# Designing a nanobody against phosphohistidine phosphatase SixA

The target is SixA from a Gammaproteobacteria bacterium: MKLYVLRHGAAEPLALSDAARRLTPRGEAEVRAVALACAQRLAGLQRIVTSPYQRARQTAAELMRTLNFAGELLVEAALTPAGDAGQVATLIDALGGETLLVSHQPLVGELLCYLTDREDLASMDTANLAALDITACARGGARLLWLQRPPG

The starting nanobody, numbered sequentially like the target, is: QVQLQESGGGLVQTGGSLRLSCKASGRTFSIALMAWSRQAPGKQREFVASILDEIDYEYYSGSVKGRFTVSRDNAKETVYLQMNDLKPEDSAVYYCAAAKRAVFTPGNIPADYWGRGTQVTVSS

Structure prediction before any mutation:
């Protein structure tokens, strides 16, 4: 089963709250570029699950627009920056099907390290998209297929 | 618990305009989409327009695309439907809806919460 993990695009440093920080124009462009680069590899995608934070929702919307996505969108508080990798793994297992998560550091790095049992995957820059092959939604139950950074 | 209240309906002549409002209260992080649907007497409820919660991503039915615009004012917790170039076939009760899951397929959008509706009547 394939799982995709996307860190939101570059965001403004200031807003009324951390949750309200929006994507920059550069962040929007980077997400668009990653989506285009991955379009064929994402053709089987059934579901996008996003953090409720504005920059993650905007990232999901940019991805959906670029791919003409016709699947399901969910909003999950488990994907906020303070989320727990084990709880996210449980969510993925319960959902089933080919899913892309839009989330934040440190959670995206923690999740990749947890699922692959690899410490070298903790560093995820904005708009980086990782693809995993999941055999079990538990520590060490996945392997990294590829990692896409914004082209250029 | 999400509660939805529509307003702005009324009687208008063909070619006229109306703006509907939907005040949303009790919203949670889990809401993905706000939508407008309508139901004419003796017909099934049909999808009109939707907007992703907290962002400007809009989708329209073919029958209203180019004439209607959905928008939001987060400070007022309100979603709007601007209806221009109204036609007699647009006459219906208009409902505001909220959904935890946004599924982008033709037809009705599954919704978890509905308002009570506001009547729009377009005269010839």
């Amino acid at each position: 089963m394939k799982l995709y993990v996307l860190r939101h695009g570059a965001a403004e440093p200031l807003a009324l709250s951390d949750a309200a920080r929006r994507l920059t124009p550069r962040g929007e462009a980077e997400v668009r570029a990653v989506a285009l680069a991955c379009a064929q590899r994402l053709a089987g995608l059934q579901r996008i699950v996003t953090s409720p934070y504005q920059r993650a929702r905007q990232t999901a919307a940019e991805l959906m627009r670029t791919l003409n996505f016709a699947g399901e969108l969910l909003v999950e508080a488990a994907l906020t920056p303070a989320g727990d990798a084990g709880q996210v793994a449980t969510l993925i297992d319960a959902l089933g099907g080919e899913t892309l998560l839009v989330s934040h550091q440190p959670l995206v790095g923690e999740l990749l390290c947890y699922l692959t049992d690899r410490e070298d995957l903790a560093s995820m820059d904005t708009a980086n998209l990782a693809a995993l092959d999941i055999t079990a939604c538990a520590r060490g139950g996945a392997r990294l297929l590829w990692l896409q950074r914004p082209p250029g | 618990q999400v509660q939805l209240q529509e307003s702005g309906g009324g009687l208008v002549q063909t070619g006229g305009s109306l703006r509907l409002s939907c005040k949303a209260s009790g919203r949670t992080f889990s809401i993905a989409l706000m939508a407008w649907s309508r139901q004419a007497p003796g017909k099934q409820r049909e999808f009109v327009a939707s907007i992703l919660d907290e962002i400007d991503y809009e989708y329209y039915s073919g029958s209203v695309k180019g004439r209607f615009t959905v928008s939001r004012d987060n400070a007022k917790e309100t979603v709007y439907l601007q209806m221009n170039d109204l036609k007699p076939e647009d006459s219906a009760v208009y409902y505001c809806a909220a959904a935890k899951r946004a599924v982008f397929t033709p037809g009705n959008i599954p919704a978890d919460y509905w308002g009570r509706g506001t009547q729009v009547t377009v005269s010839s």

All structures and binding effects described here come from computation rather than measurement.

## The CDR2 loop

The first mutant, Y57L, replaces a tyrosine in the binder's CDR2 whose partners are unknown, since the starting design cannot be placed reliably on the target. The variant is predicted to bind less strongly than the start, which is kept. Its placement is also uncertain, so no contact explains the loss.

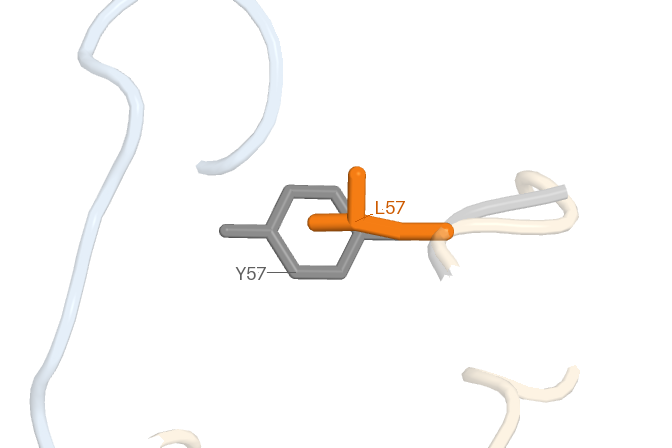
Y57L, with the old side chain in gray and the new in orange; target residues, blue in other close-ups, are too distant to be drawn. Only one of the repeated predictions is pictured each time, with dashes for its possible hydrogen bonds; the description keeps to bonds found in a majority of the models.

Y57D exchanges the same tyrosine for a small, acidic residue. Its predicted affinity comes out behind that of the start, and it is discarded. Again there is no dependable pose, but the two mutants suggest that tyrosine supplies something leucine and aspartate lack.

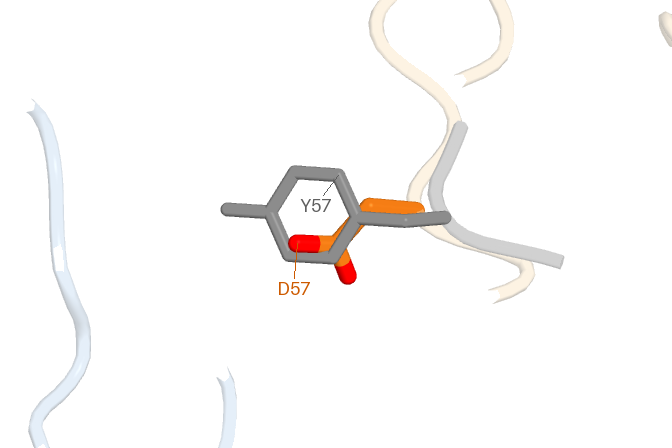
Y57D, with no target residue near enough to be drawn.

D56E lengthens the neighboring aspartate, whose contacts are also unknown, while keeping its charge. The variant shows essentially unchanged predicted binding and is not adopted. Its position on the target remains unresolved.

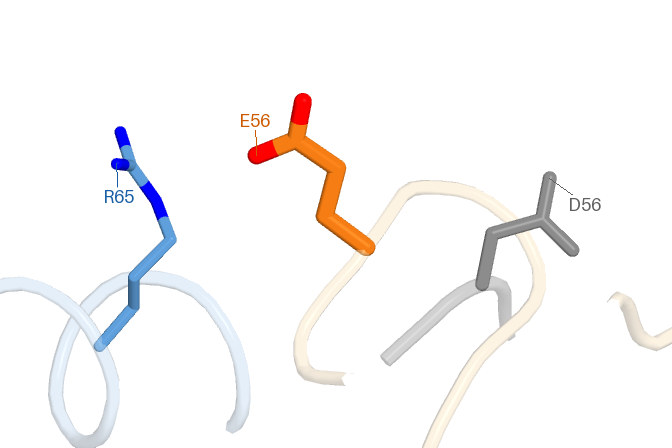
D56E beside target R65.

D56T removes that charge instead. In predicted binding, this mutant roughly matches the start, which remains the best design so far. T56 only grazes target A61 and R65, and the charge seems to matter little in this background.

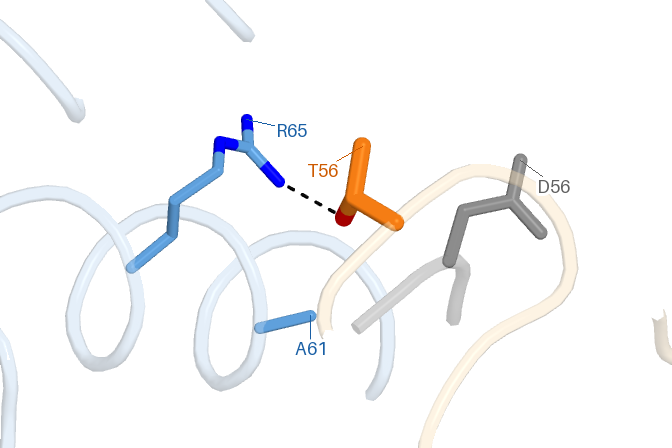
D56T with target A61 and R65.

## The CDR3 loop

F104M replaces a CDR3 phenylalanine, as yet without known partners, with flexible methionine. The variant is expected to bind far more strongly and becomes the best design so far. The complex now has a defined pose, with M104 resting against M64 on a target helix. A pliable hydrophobic chain may fit more easily than a ring in this particular background.

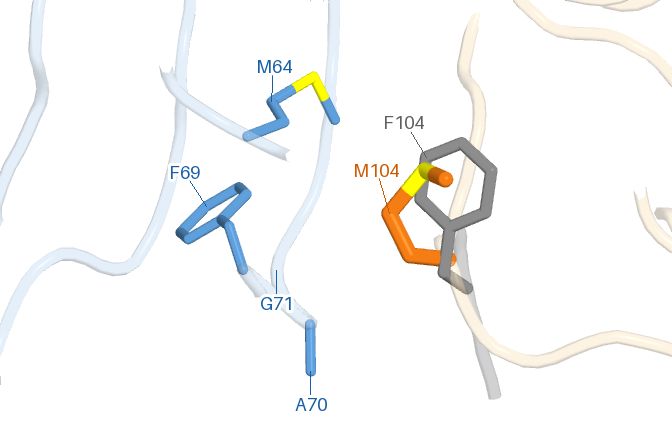
F104M with target M64, F69, A70 and G71.

R101Y removes a binder arginine that forms a salt bridge with target E72, lies against E72 and L74, and sits near the target's similarly charged R47. The computed affinity falls far behind that of the F104M design, so arginine stays. The mutant has no reliable pose. Losing the salt bridge plausibly costs more than relieving the repulsion gains.

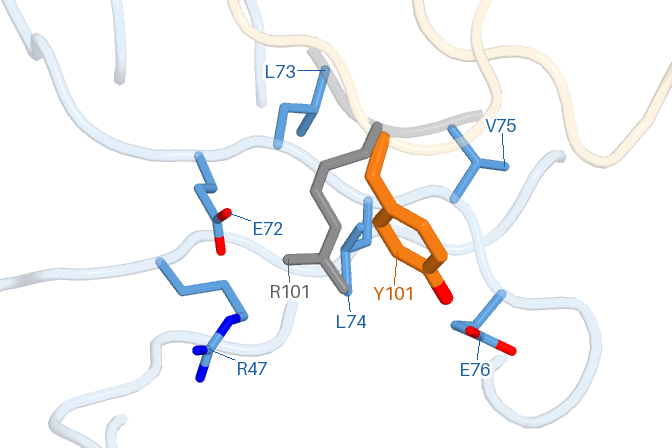
R101Y overlaid on the earlier pose, with target R47 and E72 through E76.

A102L/T105I enlarges two CDR3 residues. Binder A102 shares a backbone hydrogen bond with L73 on a target strand, whereas T105 has no persistent partner. The variant shows much poorer predicted binding than the best design so far, and both substitutions are dropped. It cannot be placed with confidence. Leucine might crowd the backbone pairing, but neither substitution is tested alone.

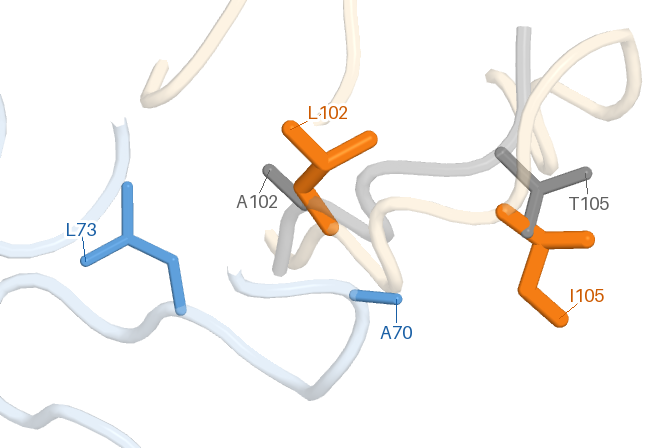
A102L/T105I with target A70 and L73.

## CDR2 at the target's helix and strand

L52F puts an aromatic ring in place of a binder leucine that touches target M64 and L73. The mutant is predicted to underperform the best design so far by a wide margin and is set aside. F52 keeps both partners and also reaches target R57 and A61, while binder M104 picks up target L73. The added contacts do not explain the loss, although the ring may be too bulky to sit comfortably.

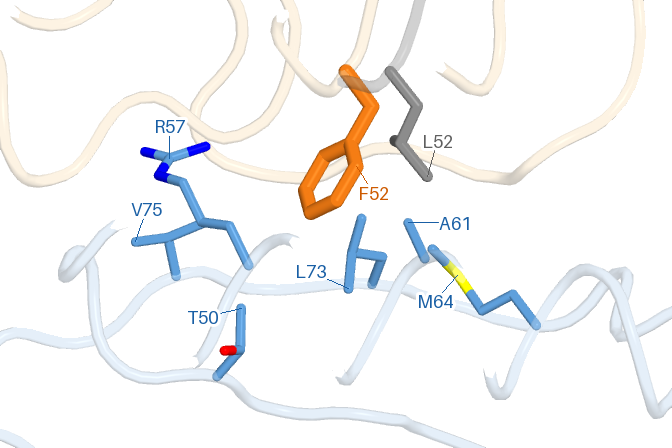
L52F among target T50, R57, A61, M64, L73 and V75.

L52T replaces the same leucine with smaller, β-branched threonine. This variant is predicted to bind more strongly, and L52T is carried forward with F104M. T52 touches only target L73, and the pose shifts. Binder E54 gains target V75, and binder I55 gains target R57 and L73. In exchange, binder F29 leaves target A77, binder I31 loses a backbone hydrogen bond to target R57, and E54 gives up a salt bridge with target R22. The smaller residue may let CDR2 settle more favorably against the helix and strand.

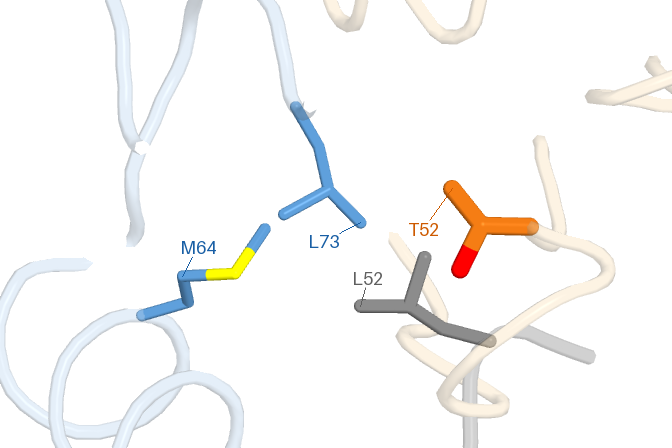
L52T with target M64 and L73.

Y57F removes the hydroxyl from binder Y57, which now lies against target M64 and R65 and hydrogen-bonds to the backbone of target M64 and F69. Set against L52T/F104M, the modelled affinity comes out far behind, so tyrosine is retained. No clear pose survives. The hydroxyl likely anchors the ring, a reading consistent with the losses for leucine and aspartate.

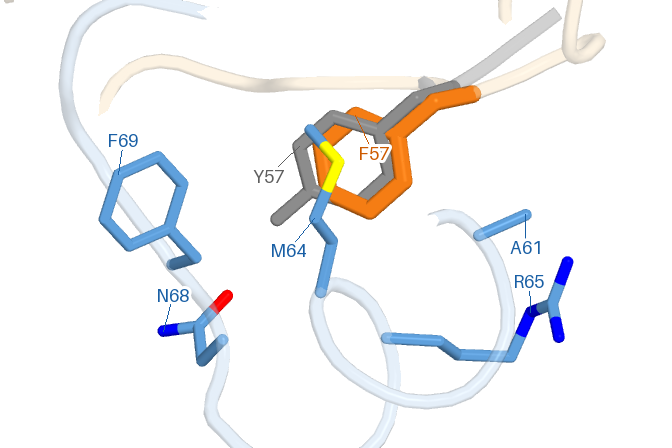
Y57F with target A61, M64, R65, N68 and F69.

I55F enlarges a binder isoleucine nestled among target R57, A61, M64 and L73. The variant shows far poorer computed binding than the best design so far and is dropped. Its placement is uncertain, perhaps because a site suited to a compact, branched chain cannot accept a rigid ring.

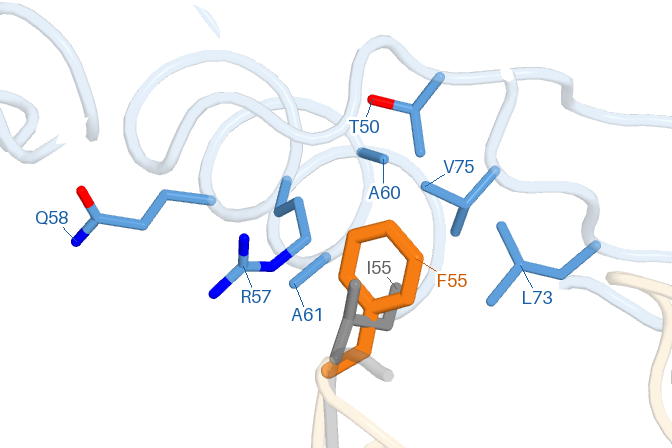
I55F overlaid on the earlier pose, with target residues including R57, A60, A61 and L73.

T52S removes a methyl group from the binder threonine that touches target L73. The mutant is expected to underperform the best design so far greatly, and threonine stays. With serine, the pose becomes unreliable. Position 52 appears sensitive to size, with serine offering too little nonpolar surface, leucine more bulk than is ideal, and phenylalanine far too much.

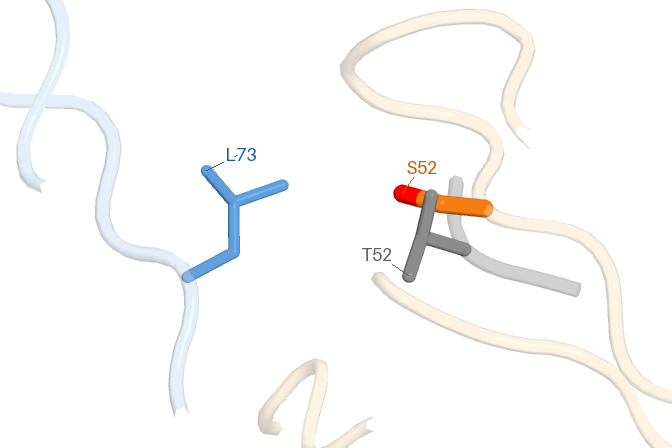
T52S beside target L73.

## Around the target's connecting loop

M104V shortens the binder methionine, which in the current pose rests on target F69 and shares a backbone hydrogen bond with target G71. The variant is expected to bind more strongly, making the design with T52 and V104 the best so far. V104 keeps the hydrogen bond and contacts target A70 and L73, while binder I55 gains target T50. Valine favors an extended backbone, which may help CDR3 lie alongside the target strand.

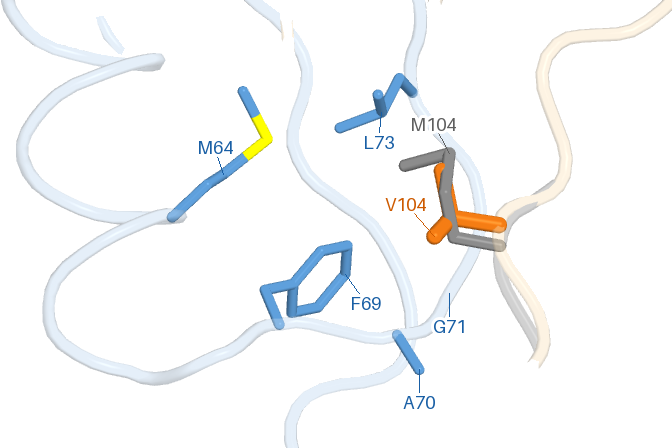
M104V with target M64, F69, A70, G71 and L73.

Y59F removes the hydroxyl from a CDR2 tyrosine lying against target N68 and A70. Its predicted affinity comes out about even with the best design so far, and Y59 is kept. F59 touches the same residues, suggesting that here, unlike at position 57, the ring is sufficient.

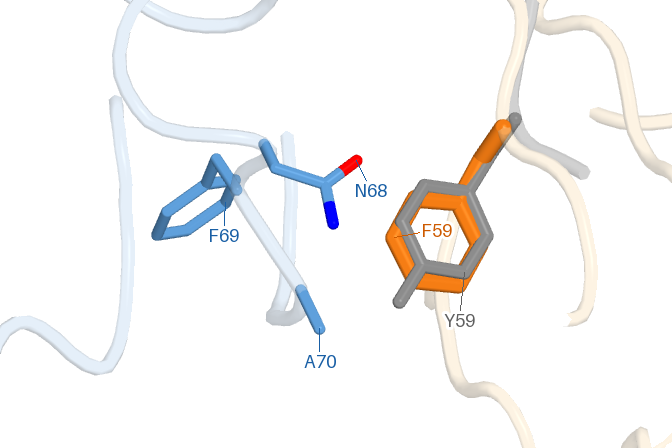
Y59F with target N68, F69 and A70.

A32K/V104F places lysine at a CDR1 position with no lasting target contact and restores phenylalanine at 104, where valine touches target A70 and L73 and bonds to G71. The variant shows better predicted binding than the best design so far, and both substitutions are kept. F104 meets target M64 and preserves the backbone bond to G71, while K32 finds no steady partner. Binder D56 gains a salt bridge with target R65. Meanwhile, binder T52 loses target L73, binder I55 loses target T50, and binder Y57 loses its hydrogen bond to target M64.

The salt bridge may contribute, but neither substitution can be credited alone. Since replacing F104 was strongly favored earlier, the preferred residue there probably depends on the rest of the binder.

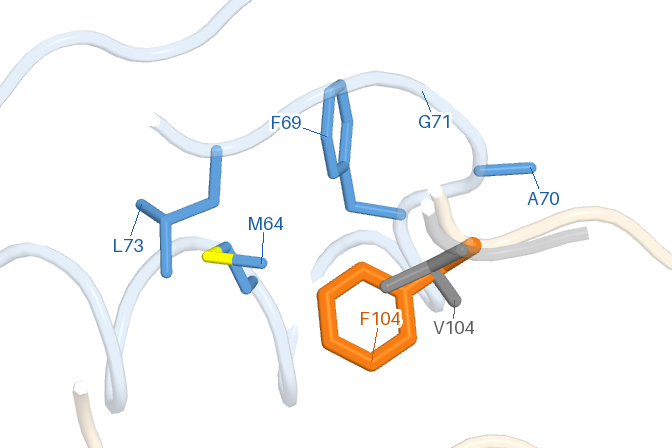
V104F with target M64, F69, A70, G71 and L73.

## The whole interface

This last mutant is the best design overall. It differs from the start only by A32K/L52T, yet it has a confidently modelled interface and is predicted to bind far more strongly.

Its sequence is: QVQLQESGGGLVQTGGSLRLSCKASGRTFSIKLMAWSRQAPGKQREFVASITDEIDYEYYSGSVKGRFTVSRDNAKETVYLQMNDLKPEDSAVYYCAAAKRAVFTPGNIPADYWGRGTQVTVSS

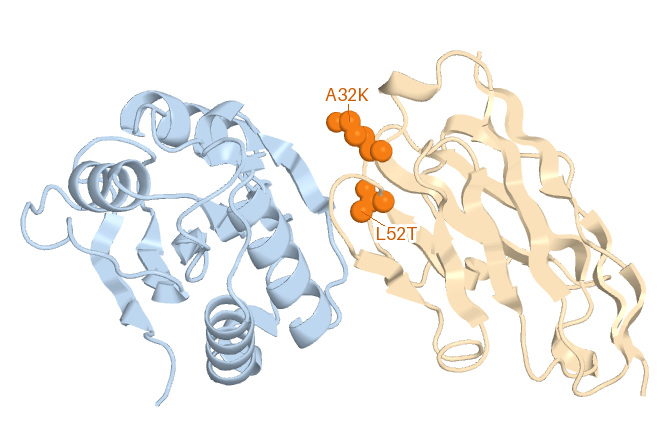
The final complex, with the target in pale blue, the binder in pale orange and side chains that differ from the start as orange spheres.

The predictions favor a binder that covers the target's helix from R57 to R65, its loop from N68 to G71 and its strand from E72 to V75. In CDR2, they favor a branched aliphatic residue at 55, where isoleucine contacts target R57, A60, A61, M64 and L73, and a tyrosine at 57 that hydrogen-bonds to the backbone of target F69. Threonine is the best size tried at 52, and either tyrosine or phenylalanine serves at 59. Binder E54 rests on target V75, and D56 pairs with target R65, although the need for that charge is untested in the final background.

In CDR3, the predictions favor arginine at 101 opposite target E72, with backbone hydrogen bonds from binder 102 and 104 to target L73 and G71. Between them, binder V103 lies against target E72. Position 104 accommodates several hydrophobic side chains, depending on context. The changes to avoid are phenylalanine at 52 or 55, serine at 52, loss of the Y57 hydroxyl, tyrosine in place of R101, and the combined enlargement A102L/T105I.